Client: The target is CRISPR-associated protein Cas1 from Gammaproteobacteria: MGNKALNYGYAILTSYIWNALLNAGLEPYCGFLHTTRAGKPSLVLDIMEEYRAWVVDRTVIKLRTQLNGKSDLTPAIKKKIITDIHKTFNTKYHYRKRKMRLESILQRQVYHLAGYFSADKKYKSYRFRW

The starting antibody Fv, numbered sequentially along its heavy (H:) and light (L:) chains, is: VH: QVQLVQSGAEVKKPGSSVKVSCKASGYIPLDPSTSWVRQAPGQGLEWMGRINTLLDTINYAQKFQGRVTITADKSTSTAYMELSSLRSEDTAVYYCARALGLSSGPGLIKYWGQGTTVTVSS VL: QSVLTQPPSASGTPGQRVTISCSGSSSDIEDADINWYQQLPGTAPKLLIYDNDDRPRGVPDRFSGSKSGTSASLAISGLQSEDEADYYCAASNDSLNTSVFGGGIKLTVL

Backbone model:
Amino acid sequence: MGNKALNYGYAILTSYIWNALLNAGLEPYCGFLHTTRAGKPSLVLDIMEEYRAWVVDRTVIKLRTQLNGKSDLTPAIKKKIITDIHKTFNTKYHYRKRKMRLESILQRQVYHLAGYFSADKKYKSYRFRW
Amino acid sequence: QVQLVQSGAEVKKPGSSVKVSCKASGYIPLDPSTSWVRQAPGQGLEWMGRINTLLDTINYAQKFQGRVTITADKSTSTAYMELSSLRSEDTAVYYCARALGLSSGPGLIKYWGQGTTVTVSS
Amino acid sequence: QSVLTQPPSASGTPGQRVTISCSGSSSDIEDADINWYQQLPGTAPKLLIYDNDDRPRGVPDRFSGSKSGTSASLAISGLQSEDEADYYCAASNDSLNTSVFGGGIKLTVL
Repeated sequence: MGNKALNYGYAILTSYIWNALLNAGLEPYCGFLHTTRAGKPSLVLDIMEEYRAWVVDRTVIKLRTQLNGKSDLTPAIKKKIITDIHKTFNTKYHYRKRKMRLESILQRQVYHLAGYFSADKKYKSYRFRW
Repeated sequence: QVQLVQSGAEVKKPGSSVKVSCKASGYIPLDPSTSWVRQAPGQGLEWMGRINTLLDTINYAQKFQGRVTITADKSTSTAYMELSSLRSEDTAVYYCARALGLSSGPGLIKYWGQGTTVTVSS
Repeated sequence: QSVLTQPPSASGTPGQRVTISCSGSSSDIEDADINWYQQLPGTAPKLLIYDNDDRPRGVPDRFSGSKSGTSASLAISGLQSEDEADYYCAASNDSLNTSVFGGGIKLTVL
């Protein structure tokens, strides 16, 4: 049950990352992502790693007692996972010297990454404060 | 790179209904939210409602509650707005609109359709 | 029942800084996030500012937003003739998951 919940949460997180890439004019095709490193989609993986623990792993841990003893995700549990991830992305966090919604932070990080591909500036990962 | 293409202009009689479609094209994103906003001739913008197909939620402005129905077809990336019991004051340009992000609040709109003119006259 | 109030018109000359206001209750302004839209004649609205003071990609930095108390403001520095348009504020009601637009303000560039 826990691995199924994590995989479901990661698919939802991928939707947010995909939307941010499209907004920035980046094509999130697997083959496009492979062109930055030898056969590895480092761009999407790096973005996933920045957010997965706070957005997905934390959500699954909070629901762990509801996941126990069940072989599949119920529609009710899926709804709780989606809703919690949505709420997390709609919550304000520190970014530089201000607070903004986490989805806005993700979008700005993707815009900065788009500038990196144009040889504009260095890319710096976002770090959560626990 | 999201384009919103709306159905064509309509002329309707009072008391009838109109259904406007809004198709997302380009790279097809996962089922985002769609908002509906109208503008009567010479008037301001008026928010009508929003569907979020990721959360399976639909919300309407109180003014339109009971007359508006917003739906979506995920398989065609198309949203619909139906307004019933039409009156002459429903003559307006109707826009579909898409939020900047998947978790954005209902008032945050980035992408707009071209607009659909609906004229209600006897 | 939310109401966002904007003056019906404003004017300025090229090069000036113009401020366009939007006022309402604490729940409509102070406790909400305000978005700003520009509408050129015969076109769909365009997002200028979101979440009070954020600027989307492609919007010039001479457009800025701010909020204080029950009033929100859109500032346009270095006013240009192509800035002549209608400007709308919008607020979200997070509890009801609904939104409202202000009445709009016609900016004339003299």

Consultant: All structures and outcomes here are computed predictions about the interface, not measurements.

Client: What happens with H:Leu54→Phe and L:Asp53→Glu?

Consultant: H:Leu54 rests against the target's Tyr16 and Ile82, and L:Asp53 forms a salt bridge with its Arg98. Predicted binding is far weaker than for the start, which remains the current lead. No reliable pose emerges, so contacts cannot explain the loss.

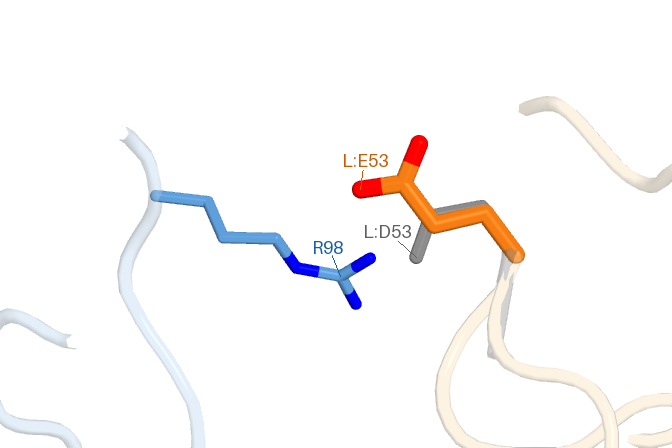
L:Asp53→Glu overlaid on the earlier pose near target Arg98, with the old side chain gray, the new one orange and target residues blue. Here and below, any dashes link polar atoms that lie close in one sampled model; the text counts only contacts that most of the models share.

Client: And H:Tyr27→Arg with L:Asp54→Ser?

Consultant: H:Tyr27 touches target Leu22 and Tyr29, while L:Asp54 pairs with Arg98 and Arg108. Predicted affinity decreases sharply. The pose is uncertain, though giving up both aromatic packing and a negative charge is a plausible cause.

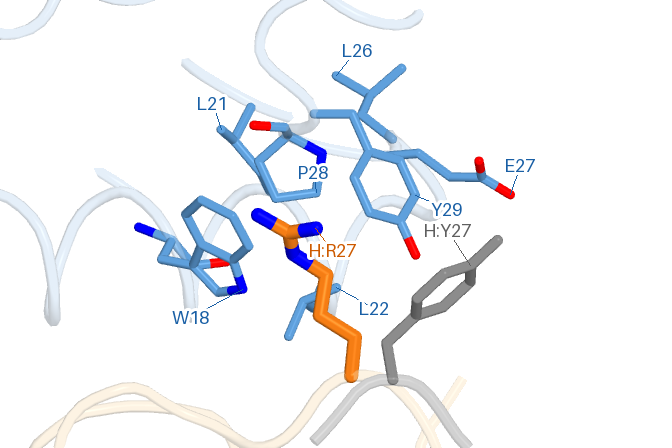
H:Tyr27→Arg overlaid on the earlier pose near target Leu22 and Tyr29.

Client: What about H:Ser104→Asp?

Consultant: This CDR-H3 serine only grazes target Glu103. The predicted effect is positive, making this variant the current lead. The aspartate bridges to target Arg101, which L:Asp33 releases, and H:Leu100 and H:Ser103 gain contacts with target Asn23 and Asn90. In this setting, those gains may outweigh repulsion from nearby Glu103.

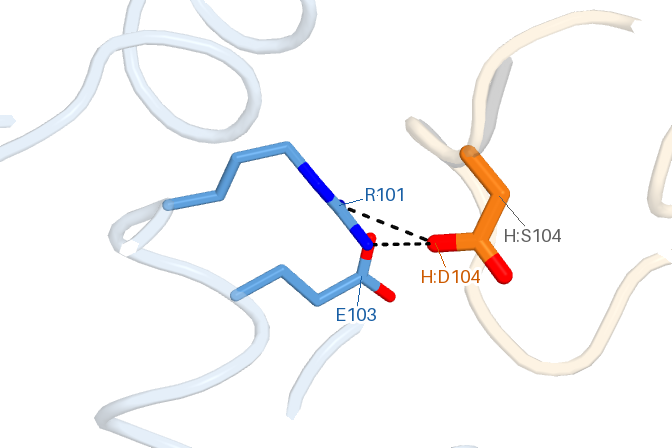
H:Ser104→Asp beside target Arg101 and Glu103.

Client: How does L:Asp54→Thr fare?

Consultant: The aspartate forms salt bridges with target Arg98 and Arg108. The variant underperforms in silico. Threonine offers only a hydrogen bond to Arg108, and although L:Asp53 now pairs with that arginine, this apparently cannot replace the missing charge.

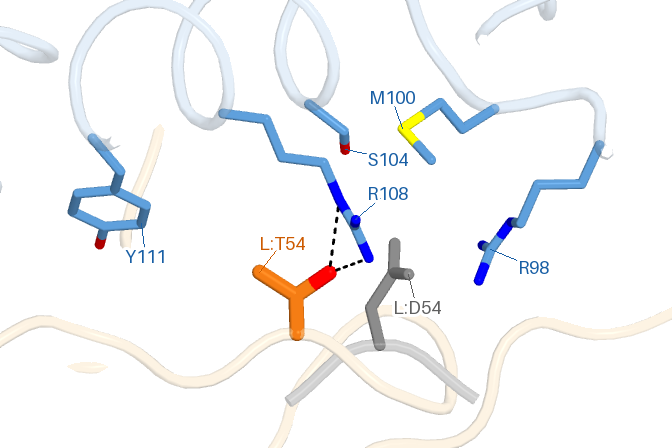
L:Asp54→Thr beside target Arg98 and Arg108.

Client: What do H:Gly105→Pro and L:Ser99→Ala do?

Consultant: Neither original residue, in CDR-H3 and CDR-L3 respectively, touches the target consistently. The pair is predicted to stabilize the complex and joins the current lead. Proline lies against target Arg101, and H:Ser103 trades target Phe89 and Asn90 for hydrogen bonds to Tyr16 and His86. The alanine makes no steady contact. Proline may also stiffen the loop, but its contribution is not isolated.

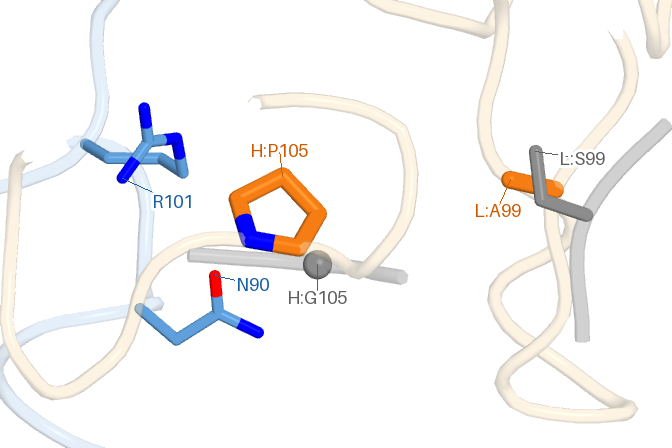
H:Gly105→Pro and L:Ser99→Ala, with target Asn90 and Arg101.

Client: How about H:Asp56→Tyr with H:Leu102→Phe?

Consultant: H:Asp56 has no lasting contact. H:Leu102 nestles against target Ser15, Tyr16 and Asn19, its backbone hydrogen-bonded to Glu103. Predicted binding is weaker. Phenylalanine keeps those partners and tyrosine merely brushes target Lys79, so the contacts leave the decline unexplained.

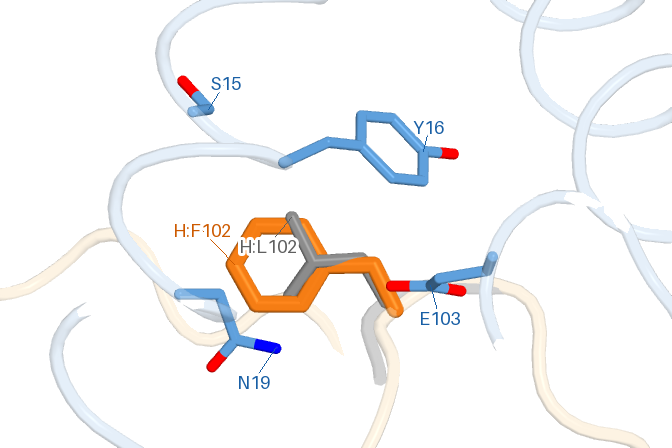
H:Leu102→Phe among target Ser15, Tyr16, Asn19 and Glu103.

Client: And H:Ser33→Ala with H:Leu54→Phe?

Consultant: In the current lead, H:Ser33 lacks a steady contact and H:Leu54 touches only target Ile82. Predicted affinity increases, and both mutations are kept. Phenylalanine spans target Ser15, Tyr16 and Ile82, while alanine gains no partner. The ring probably fills this space between helices better. That casts suspicion on L:Asp53→Glu in the first variant, although the backgrounds differ.

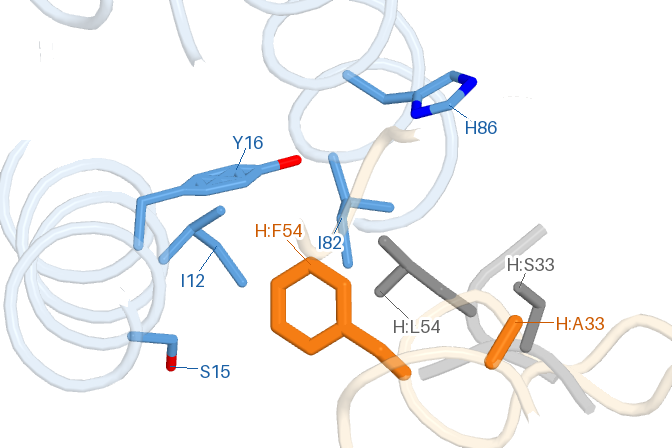
H:Leu54→Phe and H:Ser33→Ala, with target Ser15, Tyr16 and Ile82.

Client: What does the reversal H:Asp104→Ser do?

Consultant: The aspartate pairs with target Arg101 but sits near the like-charged Glu103. Predicted binding is about the same, so the current lead keeps aspartate. Serine makes a backbone hydrogen bond to Glu103. Attraction and repulsion may roughly cancel now that H:Pro105 also contacts Arg101.

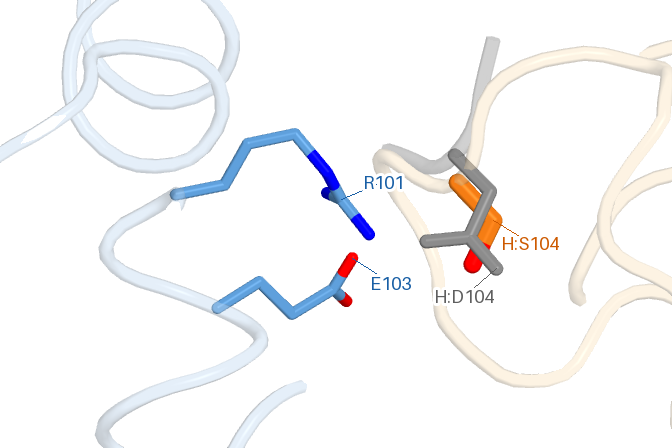
H:Asp104→Ser beside target Arg101 and Glu103.

Client: What about H:Leu100→Phe?

Consultant: The leucine touches target Asn23, and its backbone hydrogen-bonds to Asn19 and Asn23. The predicted effect is neutral, and leucine stays. Phenylalanine preserves these contacts and reaches target Gln107, suggesting that the backbone matters more here than extra bulk.

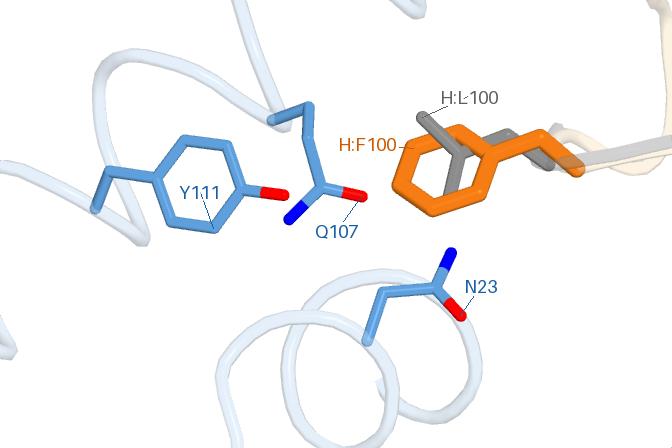
H:Leu100→Phe near target Asn23 and Gln107.

Client: And H:Leu100→Phe together with L:Asp54→Ser?

Consultant: The leucine holds those same asparagines, and the aspartate bridges target Arg98 and Arg108. This pair is predicted to destabilize the complex. Phenylalanine again reaches Gln107, but serine manages only a hydrogen bond to Arg108. Since H:Leu100→Phe alone is neutral, the lost charge is the likely cause.

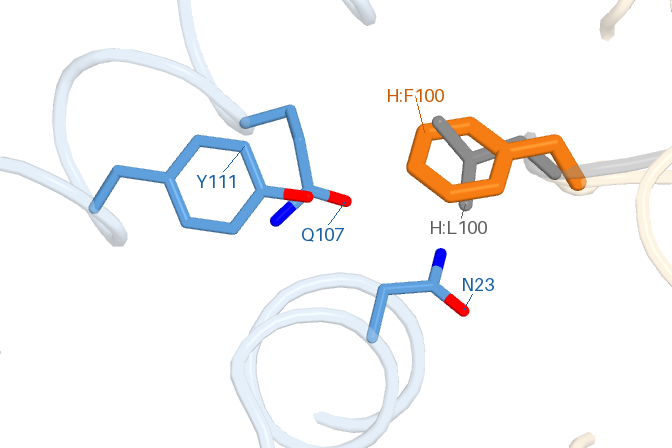
H:Leu100→Phe in the paired variant, near target Asn23, Gln107 and Tyr111.

Client: What follows from H:Leu55→Arg and H:Gly101→Ala?

Consultant: H:Leu55 covers target Ile82 and His86, while H:Gly101 skims Asn19 and Glu103. The predicted effect is strongly negative. Arginine hydrogen-bonds to His86 but leaves Ile82, alanine presses on Glu103, and H:Ser103 loses its hydrogen bonds to target Tyr16 and His86. Lost hydrophobic contact, a crowded loop or both could be responsible.

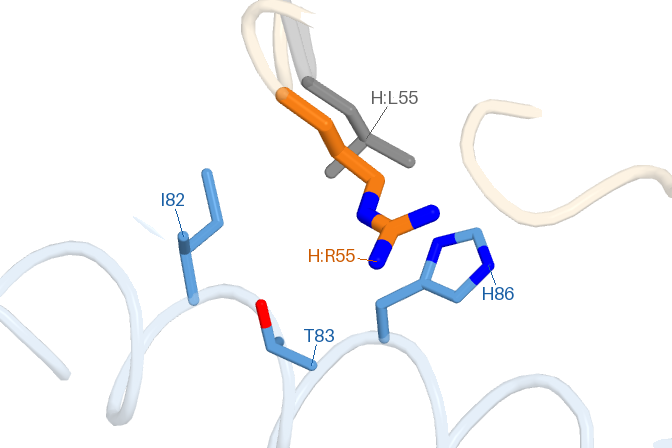
H:Leu55→Arg beside target Ile82 and His86.

Client: How do H:Gly101→Tyr and L:Asp54→Glu compare?

Consultant: The glycine lightly touches target Asn19 and Glu103, and the aspartate pairs with Arg98 and Arg108. This variant greatly underperforms the current lead in silico. Glutamate retains the salt bridges. Tyrosine lies against target Glu103 and Gln107, while H:Leu100 loses its hold on Asn19 and Asn23. Bulk replacing glycine probably displaces the loop, though neither mutation appears alone.

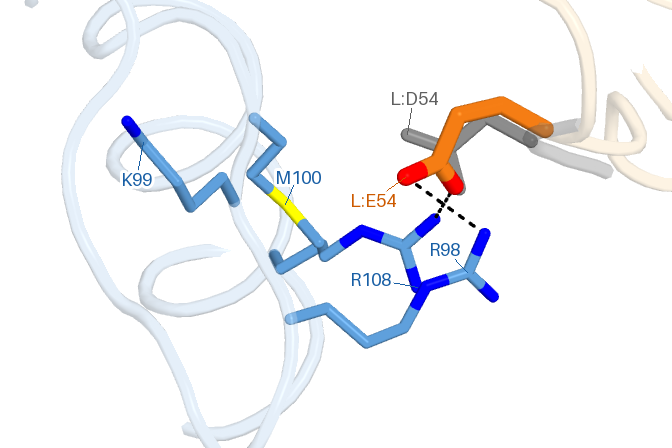
L:Asp54→Glu beside target Arg98 and Arg108.

Client: What about H:Phe54→Tyr with L:Asp51→Ser?

Consultant: H:Phe54 contacts target Ser15, Tyr16 and Ile82, and L:Asp51 forms a salt bridge with Arg101. Predicted affinity decreases. Tyrosine loses Ser15, and the new serine has no steady partner. Either a poorly accommodated hydroxyl on the ring or the missing charge could account for it.

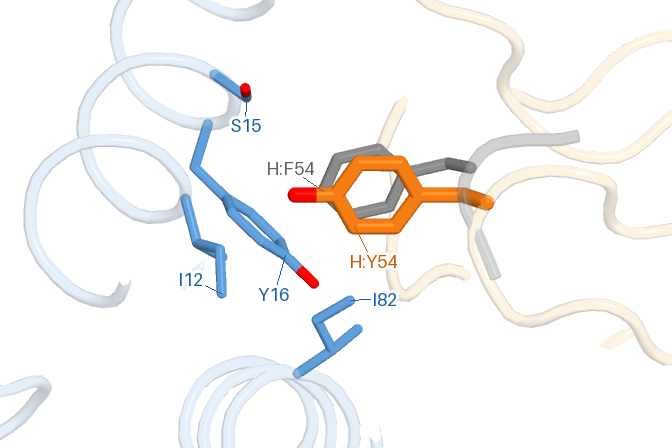
H:Phe54→Tyr among target Ser15, Tyr16 and Ile82.

Client: And H:Leu102→Gln with L:Asp53→Tyr?

Consultant: The leucine sits against target Ser15, Tyr16 and Asn19, and the aspartate pairs with Arg98. Predicted binding is much weaker. Glutamine keeps only Tyr16 and the backbone bond to target Glu103, while tyrosine leans on Arg98 without a salt bridge. Reduced nonpolar packing and lost charge pairing may both contribute.

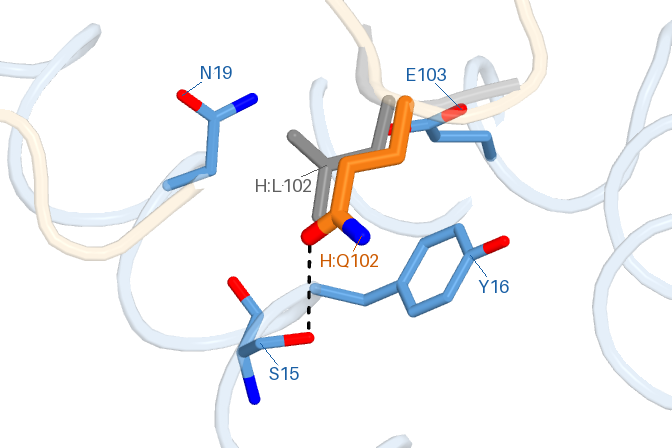
H:Leu102→Gln among target Ser15, Tyr16, Asn19 and Glu103.

Client: Which design comes out best overall?

Consultant: The one carrying H:Ser33→Ala, H:Leu54→Phe, H:Ser104→Asp, H:Gly105→Pro and L:Ser99→Ala. It has a confidently modelled interface and far stronger predicted binding than the start: VH: QVQLVQSGAEVKKPGSSVKVSCKASGYIPLDPATSWVRQAPGQGLEWMGRINTFLDTINYAQKFQGRVTITADKSTSTAYMELSSLRSEDTAVYYCARALGLSDPPGLIKYWGQGTTVTVSS VL: QSVLTQPPSASGTPGQRVTISCSGSSSDIEDADINWYQQLPGTAPKLLIYDNDDRPRGVPDRFSGSKSGTSASLAISGLQSEDEADYYCAASNDSLNTAVFGGGIKLTVL

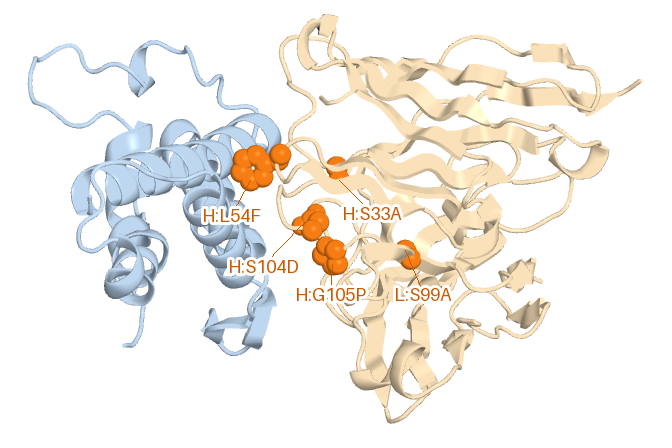
The final complex, with the target pale blue, the binder pale orange and side chains that differ from the start as orange spheres.

Client: So what does this target want from a binder?

Consultant: The predictions favor nonpolar heavy-chain residues against the target helices bearing Ser15, Tyr16, Ile82 and His86, namely H:Phe54, H:Leu55 and H:Leu102. They also favor a close-fitting CDR-H3, with backbone hydrogen bonds from H:Leu100, H:Leu102 and H:Ser103, a tiny H:Gly101, and probably H:Pro105. H:Leu100 tolerates phenylalanine, and H:Asp104 tolerates serine in the final setting.

On the light chain, they favor acidic side chains facing the target's basic patch: L:Asp33 at Lys92, L:Asp51 at Arg101, L:Asp53 at Arg98 and, best supported, L:Asp54 at Arg98 and Arg108. They argue against neutralizing the CDR-L2 acids, enlarging H:Gly101 or making the nonpolar contacts polar, though much of that evidence comes from paired mutations.